# Fitting a minibinder to a Paenibacillus epimerase

An isoleucine sits in a short loop of this Paenibacillus epimerase, just where a helix gives way to a strand. On one side of it lies a hydrophobic patch formed by helices, and on the other a strand edge available for backbone hydrogen bonds. A 70-residue minibinder is modelled across both.

Target sequence: MRTESVLDIFGKLLIENLRDQSIDYFDKLVQGEWKAPSLQSLQTELKTFNEDQLDILRRAFISSLDSGLHDFLFKLQEVNEDGIRIIINEQNLADLSDGLHGELFTEDGWLKRFSRYQNNEE

Starting binder: MKKKIIYALLKNEDDVLKYLESLASSELEKRFVDYVKFAINLVKSTDLPVVRVEYENITVVIAKDEKYIQ

Predicted complex (target, then binder):
Amino acid sequence: MRTESVLDIFGKLLIENLRDQSIDYFDKLVQGEWKAPSLQSLQTELKTFNEDQLDILRRAFISSLDSGLHDFLFKLQEVNEDGIRIIINEQNLADLSDGLHGELFTEDGWLKRFSRYQNNEE
Amino acid sequence: MKKKIIYALLKNEDDVLKYLESLASSELEKRFVDYVKFAINLVKSTDLPVVRVEYENITVVIAKDEKYIQ
Repeated sequence: MRTESVLDIFGKLLIENLRDQSIDYFDKLVQGEWKAPSLQSLQTELKTFNEDQLDILRRAFISSLDSGLHDFLFKLQEVNEDGIRIIINEQNLADLSDGLHGELFTEDGWLKRFSRYQNNEE
Repeated sequence: MKKKIIYALLKNEDDVLKYLESLASSELEKRFVDYVKFAINLVKSTDLPVVRVEYENITVVIAKDEKYIQ
């Protein structure tokens, strides 16, 4: 029951509340589901794309999102070298992994374990 | 060096950030403030009750409620 590590709590946050929600936001844009006035022009433009074009856009969006997550995690690891420590549940986040960015895409990583949107074919 | 502990509750976070920003002069000190901002968002968006951000003699304790900071 209380087997969740700090590393997994943090990873689950990133995957569920940032990555998956961003993908969900993109999918709703394509479907025209957002009602905000600022999004209406974009949603109309997206409706002019065929299925193949929308697939390319989605893959590019996810690739960019994942690259950003990777770089963020890499930089977060560097805060320990800068003398800045982030402590969660009495544990220094940077000490829990040899590389936070490496937790993301591995076979036992956060993406595989927590994401609703699996896109890793390599 | 004298240890300094600053408590940031979700109700006073803006005041704490303004204070830290007024003190931060170096690039590393400014980065420290950025990570305090990150930790505040972490506490706001998760079930984590407390996060600490430490740099030199300063510790910022971010908590959802006073009951989590003893």

All structures and effects here are computed rather than measured, and each outcome comes from comparing predicted interfaces.

The binder's second helix lies over the patch, its second strand pairs with target R85 and I87, and both meet the loop isoleucine, I84. Each mutant is made from the parent sequence, meaning the best design so far.

## The paired strand and the helix end

R52Y changes a binder arginine that lies against target I87, shares a backbone hydrogen bond with it and forms a salt bridge to E90. With R52Y present, the binder's hold on the target is predicted to stay about the same, and the parent is kept. Tyrosine loses the salt bridge but preserves the I87 contacts. This suggests that the charge pair adds little, as is common when water competes for both partners.

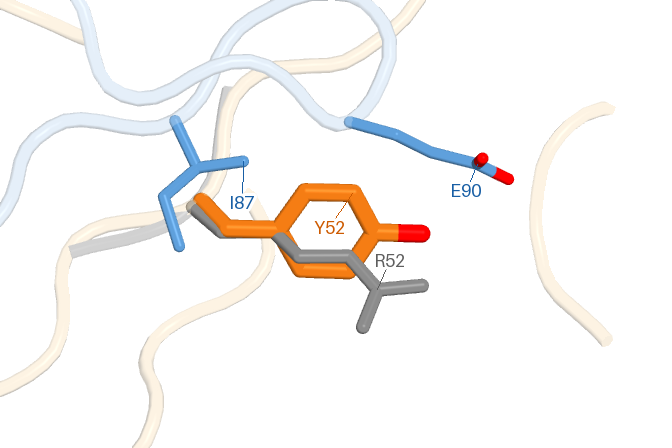
R52Y beside target I87 and E90, with the old side chain in gray, the new one in orange and target residues in blue. Each close-up shows one of several predicted models, with close polar atoms joined by dashes; some don't hold up in repeat predictions, and the text doesn't count them.

S45G+Y68L alters a serine at the end of the binder's second helix, which grazes target L13 and N17, and a loop tyrosine with no lasting target contact. Introduced into this binder, the pair has no appreciable effect on predicted binding and is dropped. G45 still brushes N17, while binder E54 loses its packing against target I87. Apparently neither original side chain is essential.

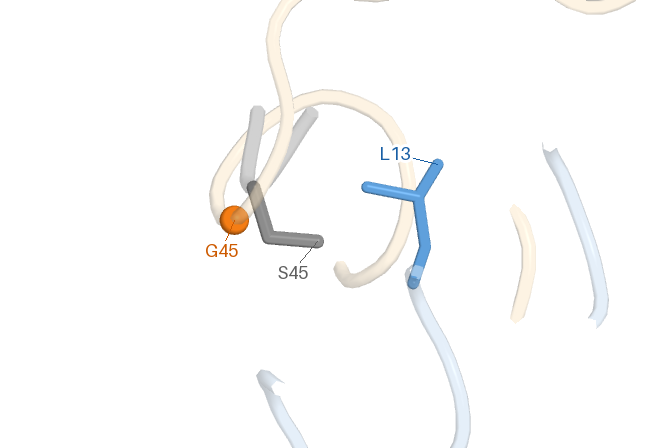
S45G with target L13.

V51M lengthens a binder strand residue that rests on target I88. Judged against the parent sequence, it confers improved predicted binding and is carried forward. Methionine still meets I88, but nearby contacts shift: binder T46 reaches target N17, and binder L48 trades target I9 for L13. A longer, flexible hydrophobic side chain may let this corner settle more snugly.

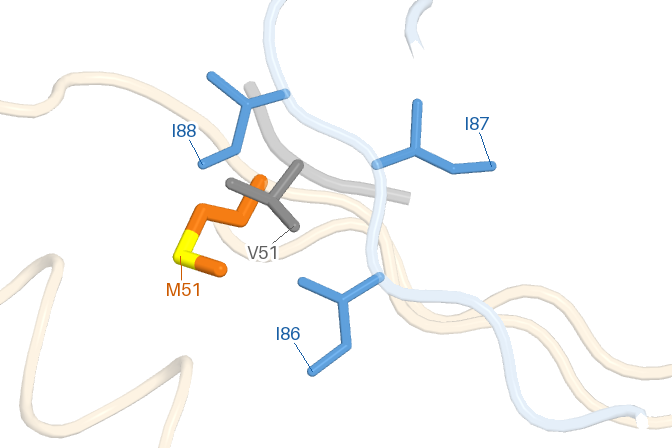
V51M with target I86, I87 and I88.

## The hydrophobic patch and its borders

Y35A+V53Q changes the binder helix's central tyrosine, which contacts target F72, L76, V79 and I86, and a strand valine that skims I84 and R85. Provided both mutations are present, the binder's hold is expected to loosen greatly, so the parent stands. The mutant cannot be placed on the target with confidence, leaving its contacts unknown. Alanine probably leaves a hollow over the patch, and glutamine brings a polar group near greasy surfaces, but their effects cannot be separated.

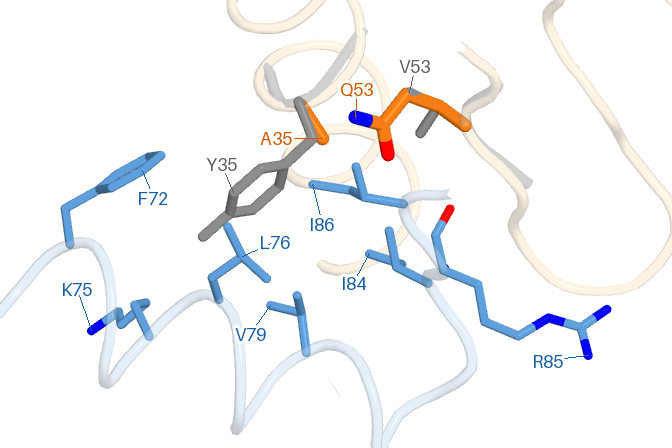
Y35A+V53Q laid onto the parent's pose, with target F72, K75, L76, V79, I84, R85 and I86.

S45A+T46S changes neighbors where the binder helix turns into a loop: S45 brushes target N17, and T46 leans on L13 and N17. When introduced, the mutations leave modelled binding about where it was, and this mutant is set aside. S46 keeps L13 but lets go of N17, so the threonine's methyl group looks dispensable.

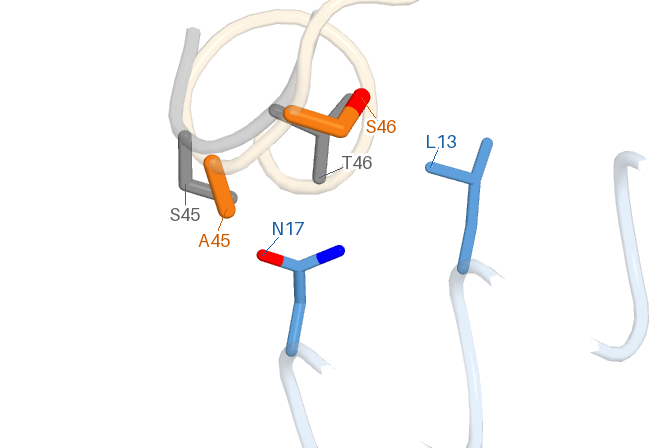
S45A+T46S with target L13 and N17.

S45A+E56P combines the same alanine, near target N17, with a change to a binder loop glutamate that just reaches G83. Compared with the parent sequence, it confers no real change in predicted binding and is not kept. A45 remains at the fringe of N17 and proline settles against G83, while target I86 passes from binder Y35 to F38. The contacts seem to be redistributed without net gain.

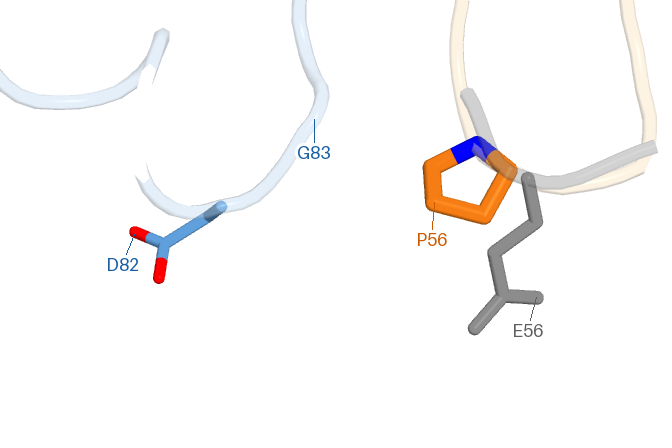
E56P with target D82 and G83.

L28F puts an aromatic ring early in the binder's second helix, where leucine rests against target D82. With L28F in place, the predicted hold loosens, and leucine stays. Phenylalanine touches both D82 and I84, so the contacts do not explain the loss. Touching more of the target need not mean fitting it better.

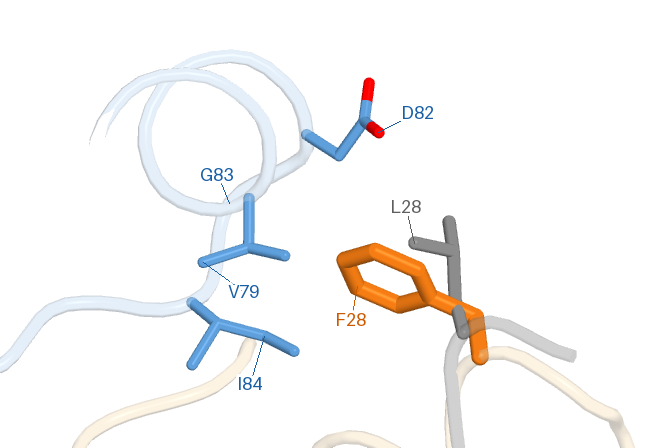
L28F with target V79, D82, G83 and I84.

Y35I+T46S replaces the binder tyrosine that covers target F72, L76, V79 and I86, along with the threonine on L13 and N17. Introduced together, these mutations improve predicted binding, and both join M51 in the parent sequence. I35 retains L76, V79 and I86 but gives up F72, while S46 retains only L13.

A compact, branched hydrocarbon may suit this largely aliphatic patch better than a ring bearing a hydroxyl. T46S made little difference alongside S45A, which hints at position 35, although no mutant tests Y35I alone.

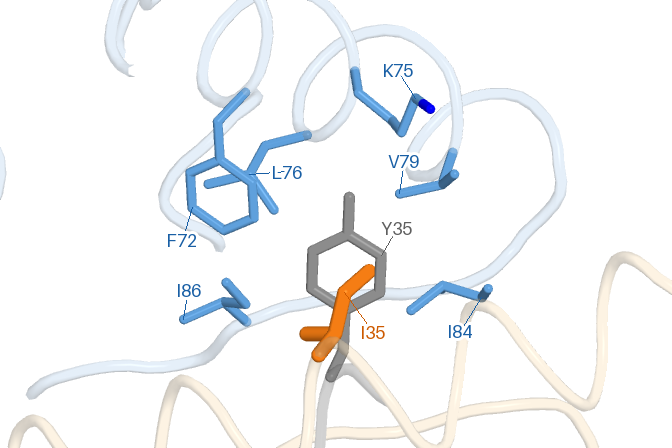
Y35I with target F72, K75, L76, V79, I84 and I86.

## The polar rim

R31I+S45G removes a binder arginine that sits near the similarly charged target K75, plus the serine that now grazes N17 and Q21. Judged against the parent sequence, the pair leaves computed binding essentially unchanged and is not adopted. I31 meets target V79 and I84, and the backbone of G45 hydrogen-bonds to N17. Binder M51 gains target I86, while binder L28 loses I84. Relieving charge repulsion ought to help, so any benefit may be small or offset by glycine's tendency to destabilize helices.

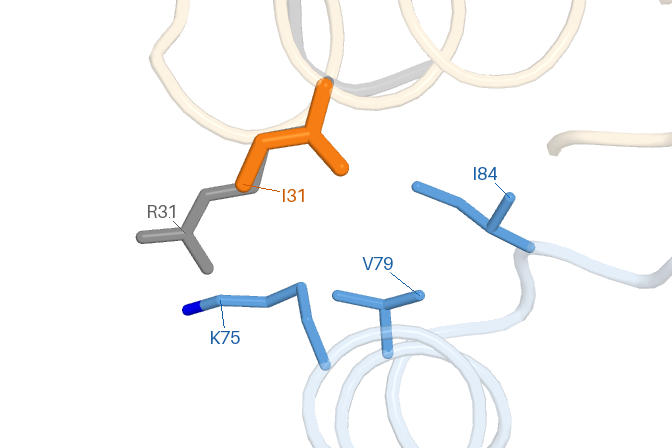
R31I with target K75, V79 and I84.

L9Y+L28E changes a binder loop leucine that has no steady partner on the target and the helix leucine that contacts D82 and I84. Provided both are present, the binder's grip is predicted to hold, and the parent is retained. Y9 stays out of contact and E28 only skims I84, but binder R31 forms a salt bridge with target D82. That pairing may compensate for the lost leucine packing.

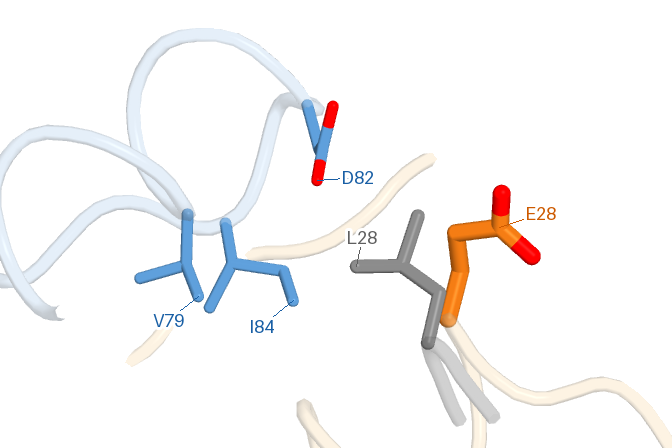
L28E with target V79, D82 and I84.

S45H+S46V enlarges two binder serines, the first lightly touching target N17 and Q21 and the second resting on L13. When introduced into this binder, the pair impairs predicted binding and is discarded. V46 reaches L13 and N17, but H45 finds no stable contact, and binder L42 comes away from target L13. Extra bulk may disturb the seating of the helix end, though either mutation could be responsible.

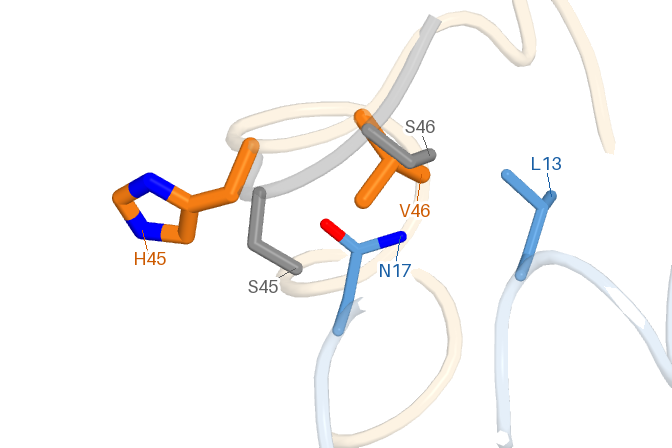
S45H+S46V with target L13 and N17.

R52W+E54Q changes the binder's strand-pairing residues, whose backbones bond to target I87 and R85 respectively. Both lie against I87, and R52 also pairs with E90. Relative to the parent sequence, this mutant brings no clear change in modelled binding and goes no further. The salt bridge disappears, the backbone bonds and I87 packing survive, and binder M51 gains target I86. Strand pairing uses main-chain atoms, which probably explains the tolerance.

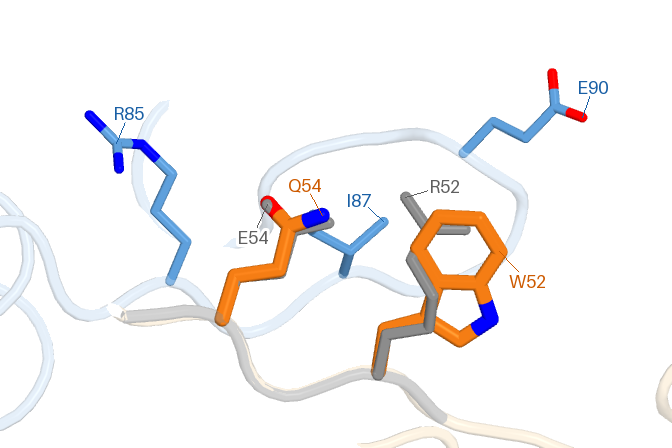
R52W+E54Q with target R85, I87 and E90.

R31I+E56R replaces the binder arginine near target K75 and reverses the charge of the loop residue that brushes G83. With both present, the binder's hold is predicted to tighten, and this mutant becomes the parent sequence. I31 lies against V79 and I84, while R56 still only grazes G83. Binder Y55 picks up target G83, and binder L28 releases I84.

Trading a repulsive charge for hydrophobic contact is a plausible reason. However, R31I brought no gain when paired with S45G, so the credit belongs to the combination.

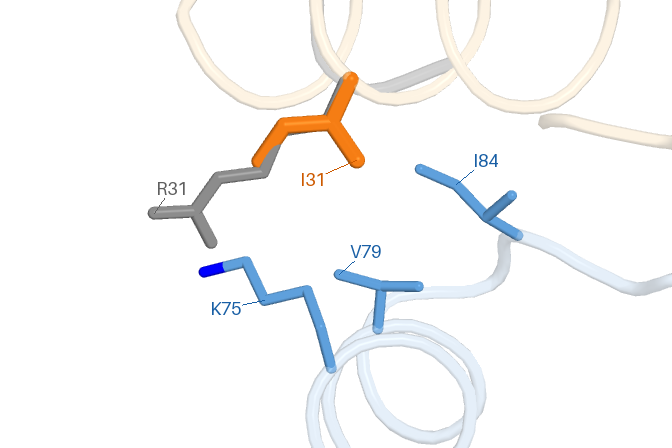
R31I with target K75, V79 and I84.

## The scaffold and the interface edges

E21D+V43M changes one residue in each of the binder's first two helices, neither in steady contact with the target. Once introduced, the pair has little effect on predicted binding and is left behind. The new side chains also stay off the target. Binder M51 gains target I86, while binder I31 and Y55 lose V79 and G83 respectively, shifts that may be minor or may cancel out.

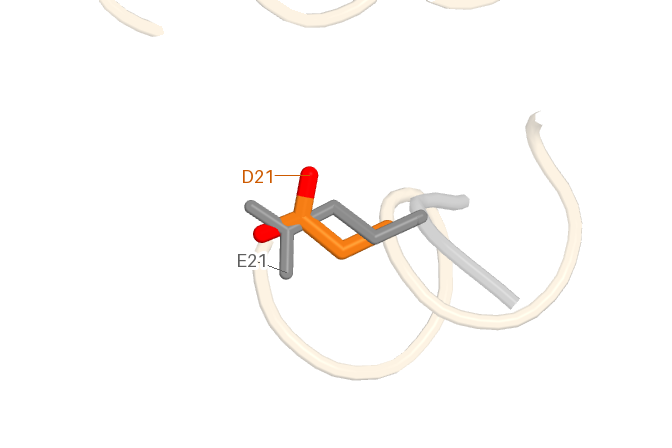
E21D, with no target residue near enough to be drawn.

R52K+R56A alters the binder arginine that engages target I87 and E90 and the one at the edge of G83. Judged against the parent sequence, it confers about the same predicted binding, so both arginines stay. Lysine preserves the backbone bond, packing and salt bridge, and alanine still skims G83. Binder M51 gains target I86, and binder Y55 loses G83. A positive charge at position 56 therefore seems unnecessary.

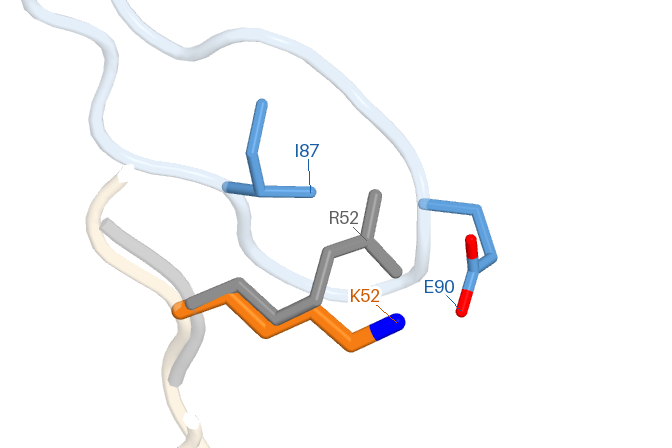
R52K with target I87 and E90.

S45A+D65S changes the binder serine that brushes target N17 and a loop aspartate with no lasting target contact. With these mutations in place, the hold is expected to remain steady, and the parent is unchanged. Alanine sits more firmly against N17, while S65 remains unengaged. The added contact is presumably too modest to matter.

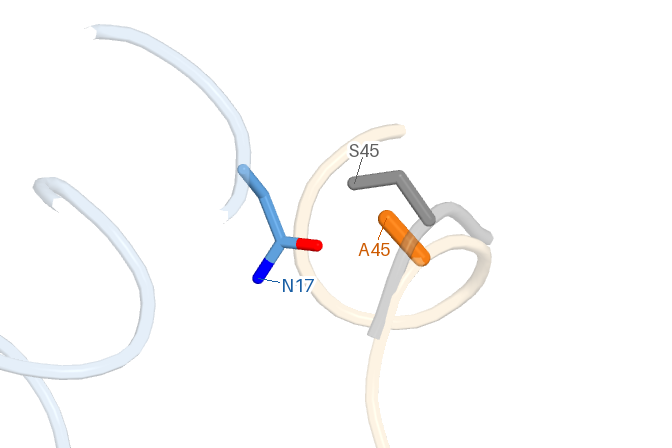
S45A with target N17.

L28Y+R52L replaces the binder leucine on target D82 and the arginine on I87 and E90. Introduced into this binder, the pair makes no notable difference to computed binding and is not retained. Y28 contacts V79, D82 and I84 and hydrogen-bonds to D82. L52 keeps the backbone bond but loses the I87 packing and the salt bridge, while binder M51 gains target I86. Gains and losses may balance, and tyrosine's ability to hydrogen-bond could distinguish it from phenylalanine, although the parent has changed since L28F.

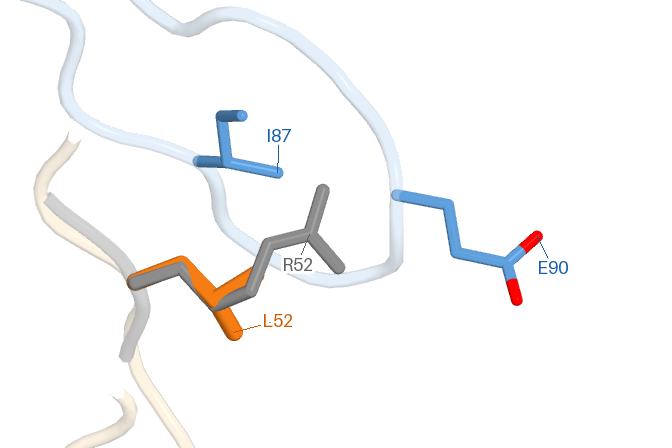
R52L with target I87 and E90.

## What the site wants from a binder

The best design is V51M+Y35I+T46S+R31I+E56R. It is predicted to bind far better than the starting sequence, and its interface is modelled with confidence.

Final binder: MKKKIIYALLKNEDDVLKYLESLASSELEKIFVDIVKFAINLVKSSDLPVMRVEYRNITVVIAKDEKYIQ

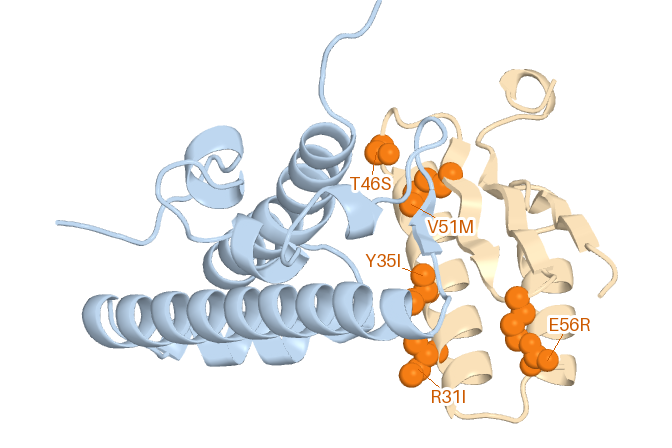
The whole final complex, with the target in pale blue, the binder in pale orange and side chains that differ from the start as orange spheres.

The predictions favor a continuous hydrophobic face on the binder helix. Binder I31 and F32 cover target I84, binder I35 meets L76 and I86, and binder F38 and L42 spread over F10, L13, L14 and F72. Branched aliphatic side chains at 31 and 35 belong to the favored combinations, though each arrived with a partner. Positions 32, 38 and 42 were never varied, so their role is inferred from contacts alone.

Along the strand, the predictions favor methionine at binder position 51 against target I88, with the backbones of 52 and 54 paired to I87 and R85. The side chains at 52 and 54 can vary, and the salt bridge to target E90 appears optional. Small residues are tolerated at binder positions 45 and 46, and leucine serves at 28.

The changes to avoid, on these predictions, are phenylalanine at 28, histidine at 45 combined with valine at 46, and above all alanine at 35 combined with glutamine at 53.